The surface this binder covered, on a PIN domain-containing protein from Streptomyces, was made mostly of loops, with a few strand residues alongside. It took in pieces from both ends of the target chain and mixed aromatic side chains with charged and polar ones. All the structures and outcomes that follow were computed, and none was measured in an experiment.

Target sequence: MWRPFVGTTDRPDSVYLDTNCFVDWAQGTHCHREAESMLRAGRAGHVRLFTSTLTLAEARGTSASEHRLRIRTLLQEPYITLVDVTRRVGLLANDLTADRPKIKGADAVHLACACFAGAEVFMTRNFRDFSPGDTYKGVLLRTPFEFGGEGIFPESDIG

Starting design, a helical minibinder of 86 residues: SEEEKALKKILNALKGLIKGTTEAVKKVLDEFPDEDKDKVQDLGILYDNKVMAKIAKLGKTSPKELKKDVKELKKEQKELKKELKQ

The two are predicted to dock like this:
Amino acid sequence: MWRPFVGTTDRPDSVYLDTNCFVDWAQGTHCHREAESMLRAGRAGHVRLFTSTLTLAEARGTSASEHRLRIRTLLQEPYITLVDVTRRVGLLANDLTADRPKIKGADAVHLACACFAGAEVFMTRNFRDFSPGDTYKGVLLRTPFEFGGEGIFPESDIG
Amino acid sequence: SEEEKALKKILNALKGLIKGTTEAVKKVLDEFPDEDKDKVQDLGILYDNKVMAKIAKLGKTSPKELKKDVKELKKEQKELKKELKQ
């Protein structure tokens, strides 16, 4: 009988969203539909969502204050777990950069947070520094995607 | 089994398509780091999502149908690579 390989499901148990996922969602640009799909799935309890306190700092990069406020408000929701950037996270990020020099700075911290939280998937559209399809310490790196069966979530808080 | 062997070959082909597209996107981004970065990444993401959708169907769709999908994805990858060079 066929068995799914690790990370071949479009219904993961947990997903870490990097900062761009929230920026895309707030701005309605790029992968906003994928980000919104994942956020709805998390709110509905189908997937555990992670990000980090670094996302709070980075989300200031939006050009409109209304988008920044939307992201800050969203990150207060109980269905999104924010991983603190601790000394242990910093040490893990340093190790990740030593193994993969292209993954450094904020990128390494985000991935370290995902690893520390035990996330199944790390969702990013940053092709330059990450290689979608690869696995780091049990975390699958993927480009933004819609949670499987995305059309089954009713309106929720959508106008 | 024969079906398991076929699915494994298809999975490897699909992973190869993702890897090939990732390398193509990285090459363009390295060559033109400041211009059209978001557009180039968006094109790569669109393609990768198509490939990942087929990976998610392994074991749910016949190997024959998936092999046809791989053929179509290979054609689309070639078109994408041409588009990225523009």

Each candidate was made from the best design so far, the incumbent, and compared with it. The starting design could not be placed reliably on the target, so its side chains had no known partners.

The first candidate, p.Leu7Phe/p.Val25Ile, enlarged two hydrophobic residues in the binder's helix 1. Predicted binding was essentially unchanged, and the starting design remained the incumbent. In the model, Phe7 lay against target Trp2 and Ile25 against target Phe127, reasonable nonpolar pairings that together brought no advantage.

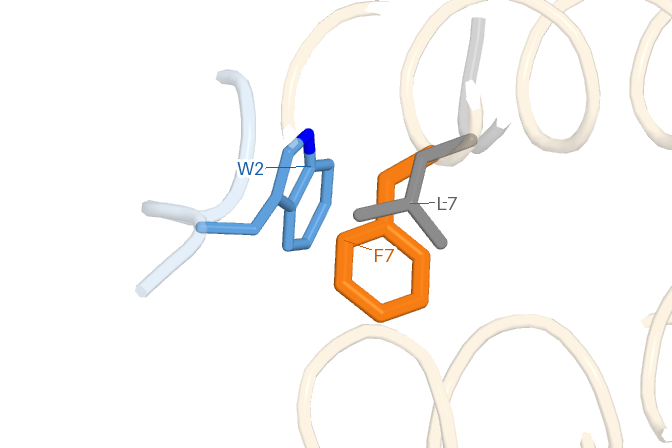
Close-up of p.Leu7Phe near Trp2, with the old side chain in gray, the new one in orange and target residues in blue. The close-ups each come from a single predicted structure, whose polar contacts are dashed; the text goes by what most predictions agree on, which may be fewer bonds.

On its own, p.Val25Ser replaced that valine with a small polar residue. This was predicted to diminish binding, and the binder's position stayed uncertain. Since isoleucine here had reached target Phe127, serine may have offered too little nonpolar surface for the ring.

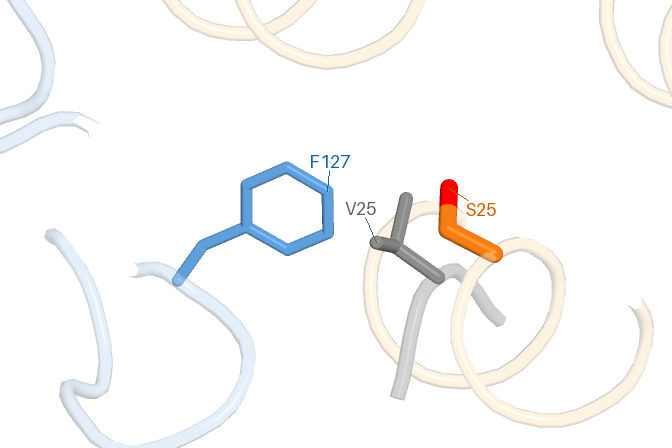
The p.Val25Ser site with target Phe127.

In helix 2, p.Asp42Asn/p.Asn49His removed a negative charge and introduced an imidazole ring. The candidate was a poorer predicted binder. With no dependable model of the complex, I could not attribute that to either mutation.

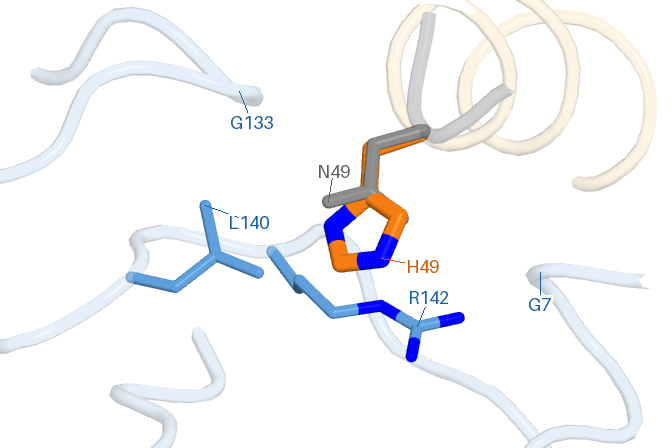
View of p.Asn49His with target Gly7, Gly133, Leu140 and Arg142, the old binder laid onto the new pose.

The mutation p.Gln41Tyr exchanged a flexible amide in helix 2 for an aromatic ring. The result was a predicted loss, again without a settled pose. Tyrosine may have been too bulky or lacked the amide's hydrogen-bonding geometry, but there were no contacts to check this against.

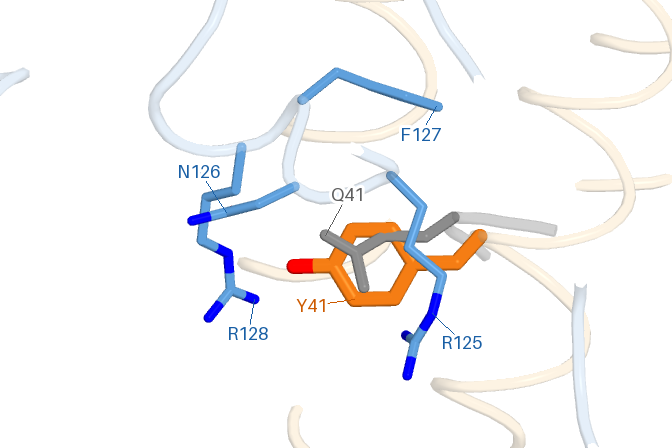
The p.Gln41Tyr site beside target Arg125, Asn126, Phe127 and Arg128.

Next, p.Lys37Met/p.Asp48Glu/p.Asn49Gln/p.Leu58Glu altered three residues of helix 2 and one in the following loop. The modelled interaction stayed about as strong, and the mutations were not kept. Glu48 rested on target Phe127 and hydrogen-bonded to Thr143, while Gln49 hydrogen-bonded to target Glu34 and the backbone of Pro144. Met37 only grazed target Arg128, and Glu58 found no lasting partner. Plausible hydrogen bonds were not enough to lift this combination.

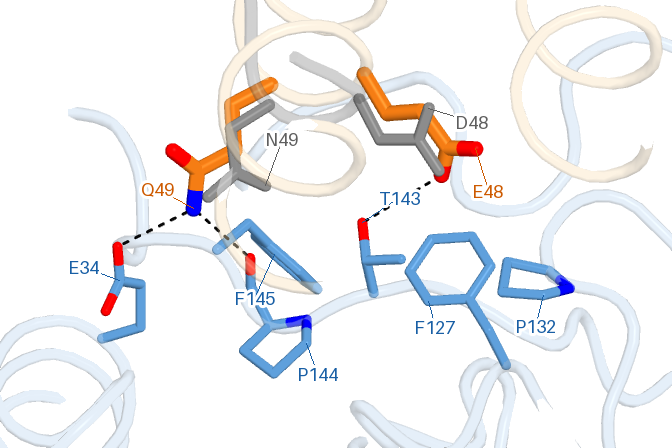
Close-up of p.Asp48Glu/p.Asn49Gln with target Glu34, Phe127, Thr143 and Pro144.

With p.Leu7Glu/p.Lys26Glu/p.Asp42Lys/p.Ile45Asn, two charges were reversed and two hydrophobic residues became polar or charged, across helices 1 and 2. This candidate was predicted to bind more weakly and had no trustworthy placement. Losing nonpolar surface was one possible cause among several.

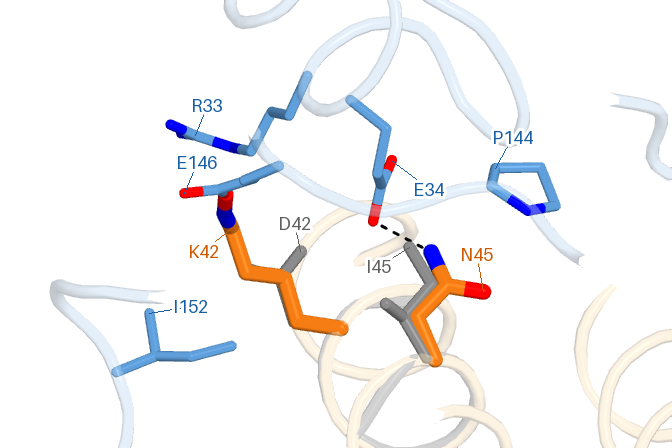
View of p.Asp42Lys/p.Ile45Asn with target Arg33, Glu34, Pro144 and Glu146, the old binder laid onto the new pose.

The pair p.Asp42Trp/p.Ile45Phe put large rings on neighbouring turns of helix 2. The modelled interaction got weaker, and the pose remained unresolved. Perhaps that face of the helix had no room for so much bulk.

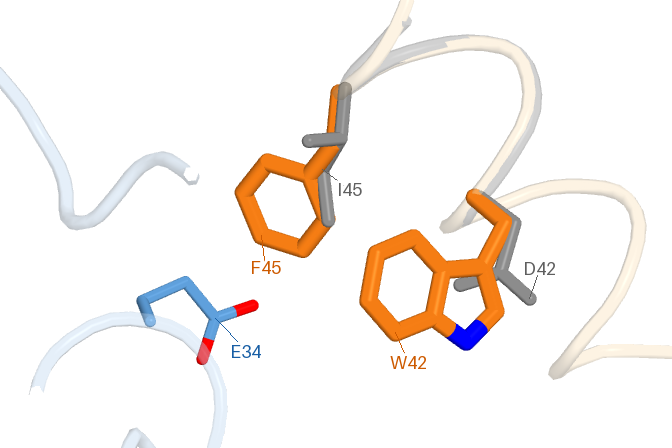
The p.Asp42Trp/p.Ile45Phe sites with target Glu34, the old binder laid onto the new pose.

In p.Leu29Tyr/p.Met52Asn, a leucine of helix 1 became aromatic and a methionine of helix 2 became a short amide. A predicted loss followed, with no reliable binding mode. Both mutations added polar groups where there had been none, which may have been unhelpful.

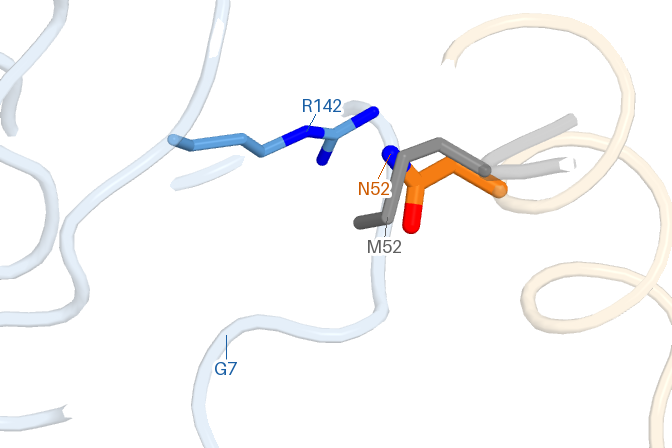
Close-up of p.Met52Asn with target Gly7 and Arg142.

The candidate p.Val25Glu/p.Ile45Arg/p.Ile55Lys/p.Ala56Gln replaced four nonpolar residues in helices 1 and 2 with long charged or polar ones. It was predicted to diminish binding and could not be positioned with confidence. Such side chains are costly to bury, which could have hurt either docking or the binder's own fold.

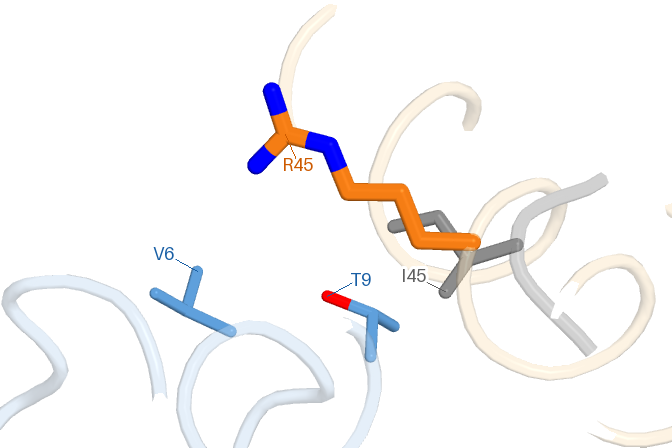
View of p.Ile45Arg with target Val6 and Thr9, the old binder laid onto the new pose.

In the same helices, p.Leu29Met/p.Lys37Arg/p.Ile55Val/p.Ala56Glu combined three conservative swaps with a new negative charge. It was a poorer predicted binder than the starting design. The placement was too uncertain to supply an explanation.

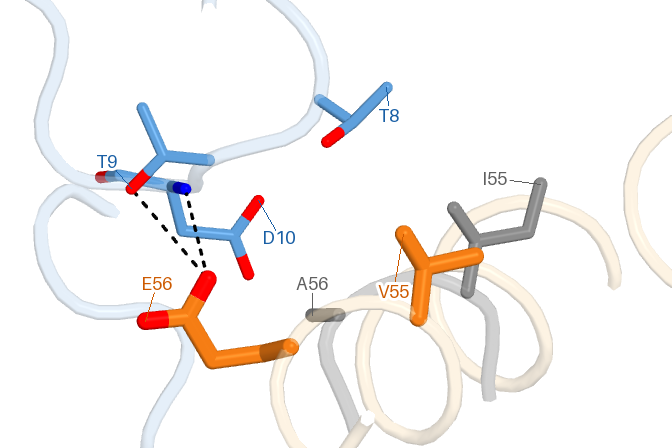
The p.Ile55Val/p.Ala56Glu sites with target Thr8, Thr9 and Asp10.

The pair p.Asp48Gln/p.Met52Phe exchanged an acid for a longer, neutral amide and a methionine for a ring, one turn apart in helix 2. This produced a large predicted gain, and the candidate became the incumbent, now with a well-defined pose. Gln48 lay against target Phe127, and Phe52 against target Arg142. A neutral side chain is easier to bury beside a ring than aspartate, and phenylalanine offers arginine a broad, flat face. Either or both could have mattered, as neither was tried alone.

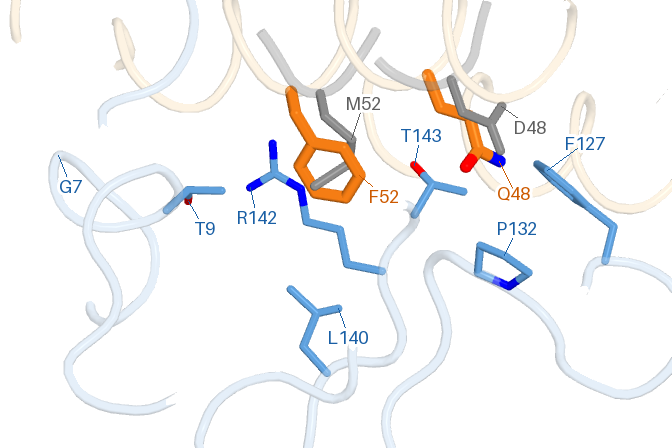
Close-up of p.Asp48Gln/p.Met52Phe with target Phe127, Leu140, Arg142 and Thr143.

On that background, p.Leu11Trp/p.Lys60Thr changed a helix 1 residue and a loop residue, neither of which had a persistent partner on the target. The modelled interaction got much weaker, and the pair was dropped. The pose was no longer reliable. The large indole may have crowded the target's nearby N-terminus, but the lost contacts could not explain the result and Thr60 could not be excluded.

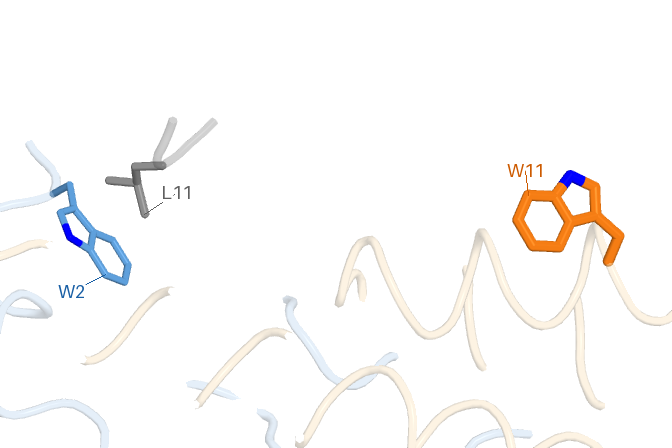
View of p.Leu11Trp with target Trp2, the variant laid onto the earlier design's pose.

The mutation p.Ala56Met lengthened a helix 2 residue that had just brushed target Asp10. It was predicted to diminish binding, so alanine stayed. Met56 did make fuller contact, against target Thr9 and Asp10, but a greasy side chain there probably shielded polar groups from water without offering them hydrogen bonds.

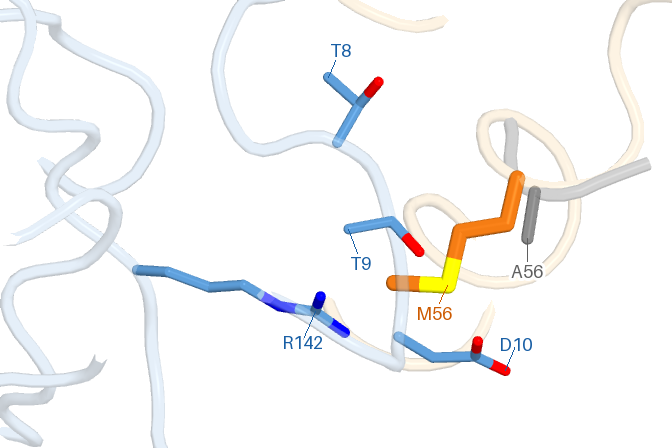
The p.Ala56Met site with target Thr8, Thr9, Asp10 and Arg142.

With p.Ile45Val, one carbon was trimmed from a helix 2 residue that had sat among target Cys31, Arg125, Phe127 and Thr143. The candidate was predicted to bind more tightly and became the incumbent. Val45 kept Cys31, Arg125 and Thr143, and traded Phe127 for Pro144. Elsewhere, binder Lys15 now reached target Phe5, binder Asp42 reached His30, and binder Gln48 reached Thr143. I inferred that the smaller, still hydrophobic side chain let the binder settle more closely.

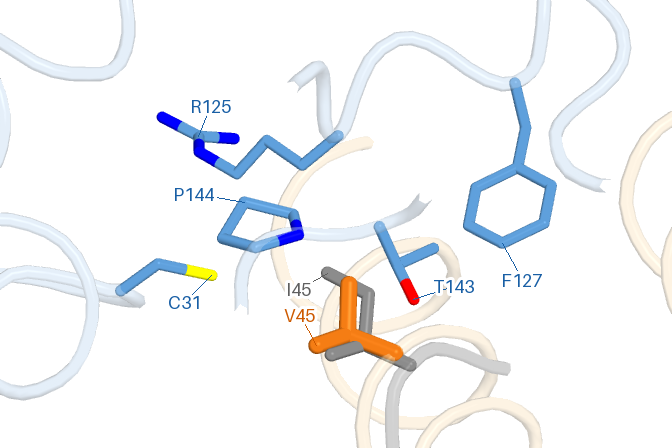
Close-up of p.Ile45Val among target Cys31, Arg125, Phe127, Thr143 and Pro144.

Then came p.Glu4Asp/p.Lys37Glu. Glu4, in helix 1, had made only glancing contact with target Trp2, while Lys37, in helix 2, had lain against target Arg128, positive charge beside positive charge. The pair was predicted to boost binding and was carried forward. Asp4 sat more firmly against Trp2, and Glu37 formed a salt bridge with Arg128. Turning repulsion into attraction was an appealing explanation, although the two mutations were not separated.

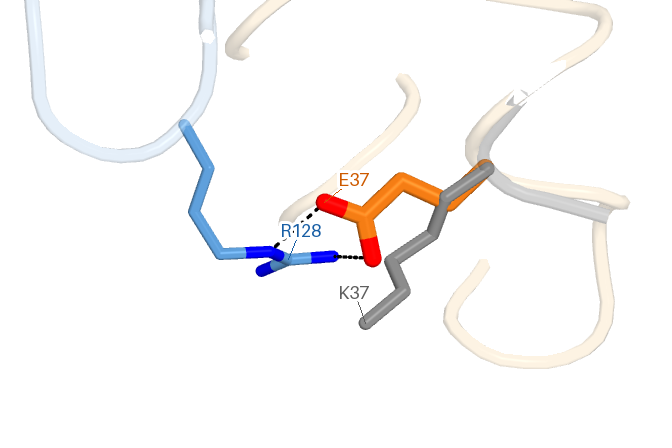
The p.Lys37Glu site with target Arg128.

The candidate p.Leu11Tyr/p.Glu35Lys/p.Val40Leu/p.Lys64Glu spanned helix 1, a loop, helix 2 and helix 3. Leu11 by now rested on target Trp2, while the other three had no regular contact with the target. The modelled interaction got stronger, and all four mutations passed into the incumbent. Tyr11 spread across target Trp2, Phe5 and Thr8, and the others remained off the interface. An aromatic ring suited that patch, though the other mutations may have helped indirectly. Tryptophan here had accompanied a large predicted loss on an earlier background, so size alone was unlikely to be the answer.

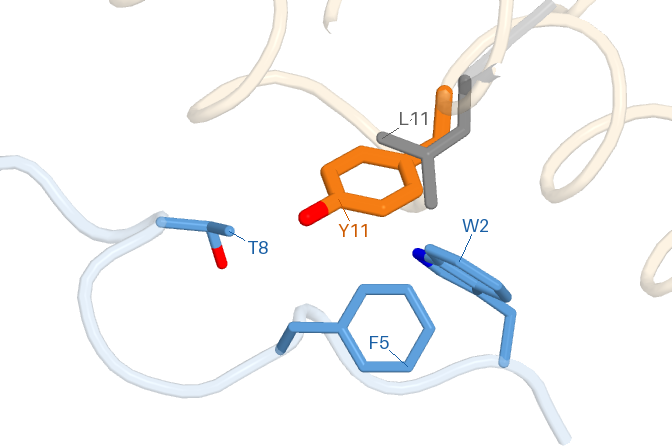
Close-up of p.Leu11Tyr with target Trp2, Phe5 and Thr8.

In p.Asn49Phe/p.Leu58Phe, rings replaced Asn49 of helix 2, which had hydrogen-bonded to target Thr143 and the Pro144 backbone, and Leu58 of the loop, which had leaned on target Trp2. The outcome was a large predicted loss, and the incumbent stood. No dependable pose survived. Phenylalanine cannot make the asparagine's hydrogen bonds, and extra bulk at either site could also have disturbed the fit.

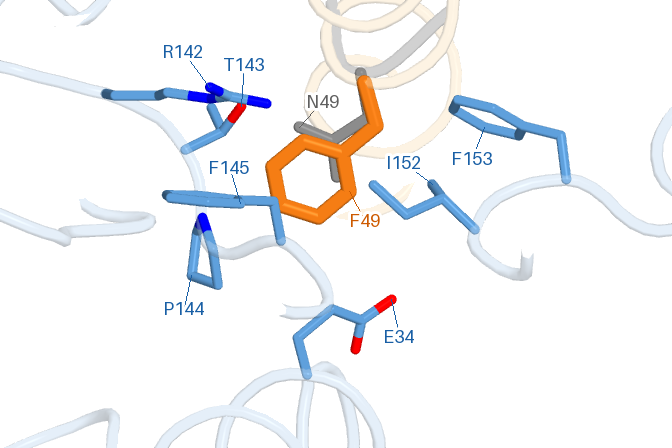
View of p.Asn49Phe with target Glu34, Thr143, Pro144 and Phe153, the variant laid onto the earlier design's pose.

The pair p.Asp38Gln/p.Lys57Gln neutralized two residues in helix 2. Asp38 had touched target His30 and formed a salt bridge with Arg125, whereas Lys57 had no stable partner. Predicted binding hardly moved, and the pair was not adopted. Gln38 stayed against His30 and hydrogen-bonded to Arg125, apparently an adequate substitute for the ion pair.

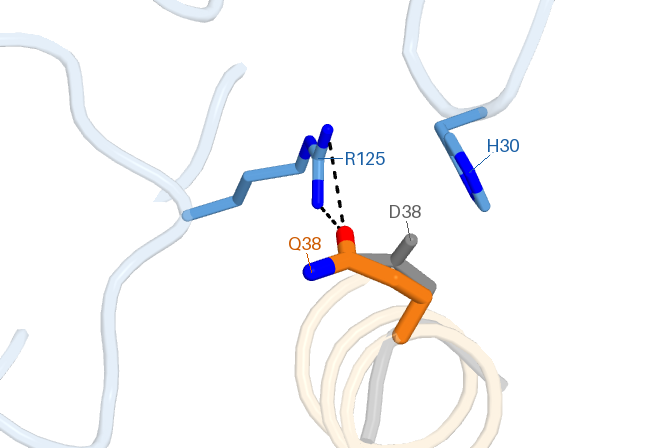
The p.Asp38Gln site with target His30 and Arg125.

The best design overall therefore carried p.Glu4Asp/p.Leu11Tyr/p.Glu35Lys/p.Lys37Glu/p.Val40Leu/p.Ile45Val/p.Asp48Gln/p.Met52Phe/p.Lys64Glu. It was a far better predicted binder than the starting design, with a confidently modelled interface.

Final sequence: SEEDKALKKIYNALKGLIKGTTEAVKKVLDEFPDKDEDKLQDLGVLYQNKVFAKIAKLGKTSPEELKKDVKELKKEQKELKKELKQ

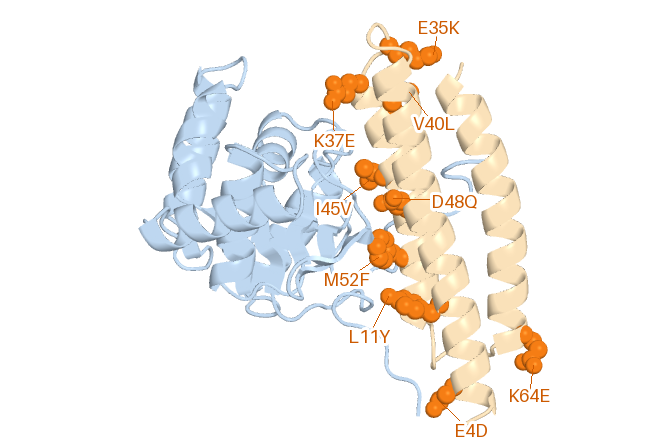
The whole final complex, with the target in pale blue, the binder in pale orange and side chains that differ from the start as orange spheres.

Taken together, the predictions favored nonpolar cover for the target's exposed rings. Target Trp2 was surrounded by binder Asp4, Leu7, Lys8, Tyr11 and Leu58, with the tyrosine extending to Phe5 and Thr8. Target Phe127 was covered by binder Thr22, Val25, Lys26, Leu29, Gln41 and Gln48, with Lys26 and Gln41 also hydrogen-bonding to its backbone. Along helix 2, the models preferred a small hydrophobic residue at 45, and a neutral amide at 48 together with an aromatic ring at 52 against target Leu140 and Arg142.

The favored polar arrangement set acids at binder positions 30 and 37 against target Arg128, an acid or amide at 38 against Arg125, Asp42 against His30, and an amide at 49 against Thr143 and the Pro144 backbone. The predictions argued against serine at binder position 25, tyrosine at 41 and methionine at 56. Less certainly, because these were only changed alongside other mutations, they argued against a positive charge at 37, tryptophan at 11, large or polar residues at 45, and phenylalanines at 49 and 58.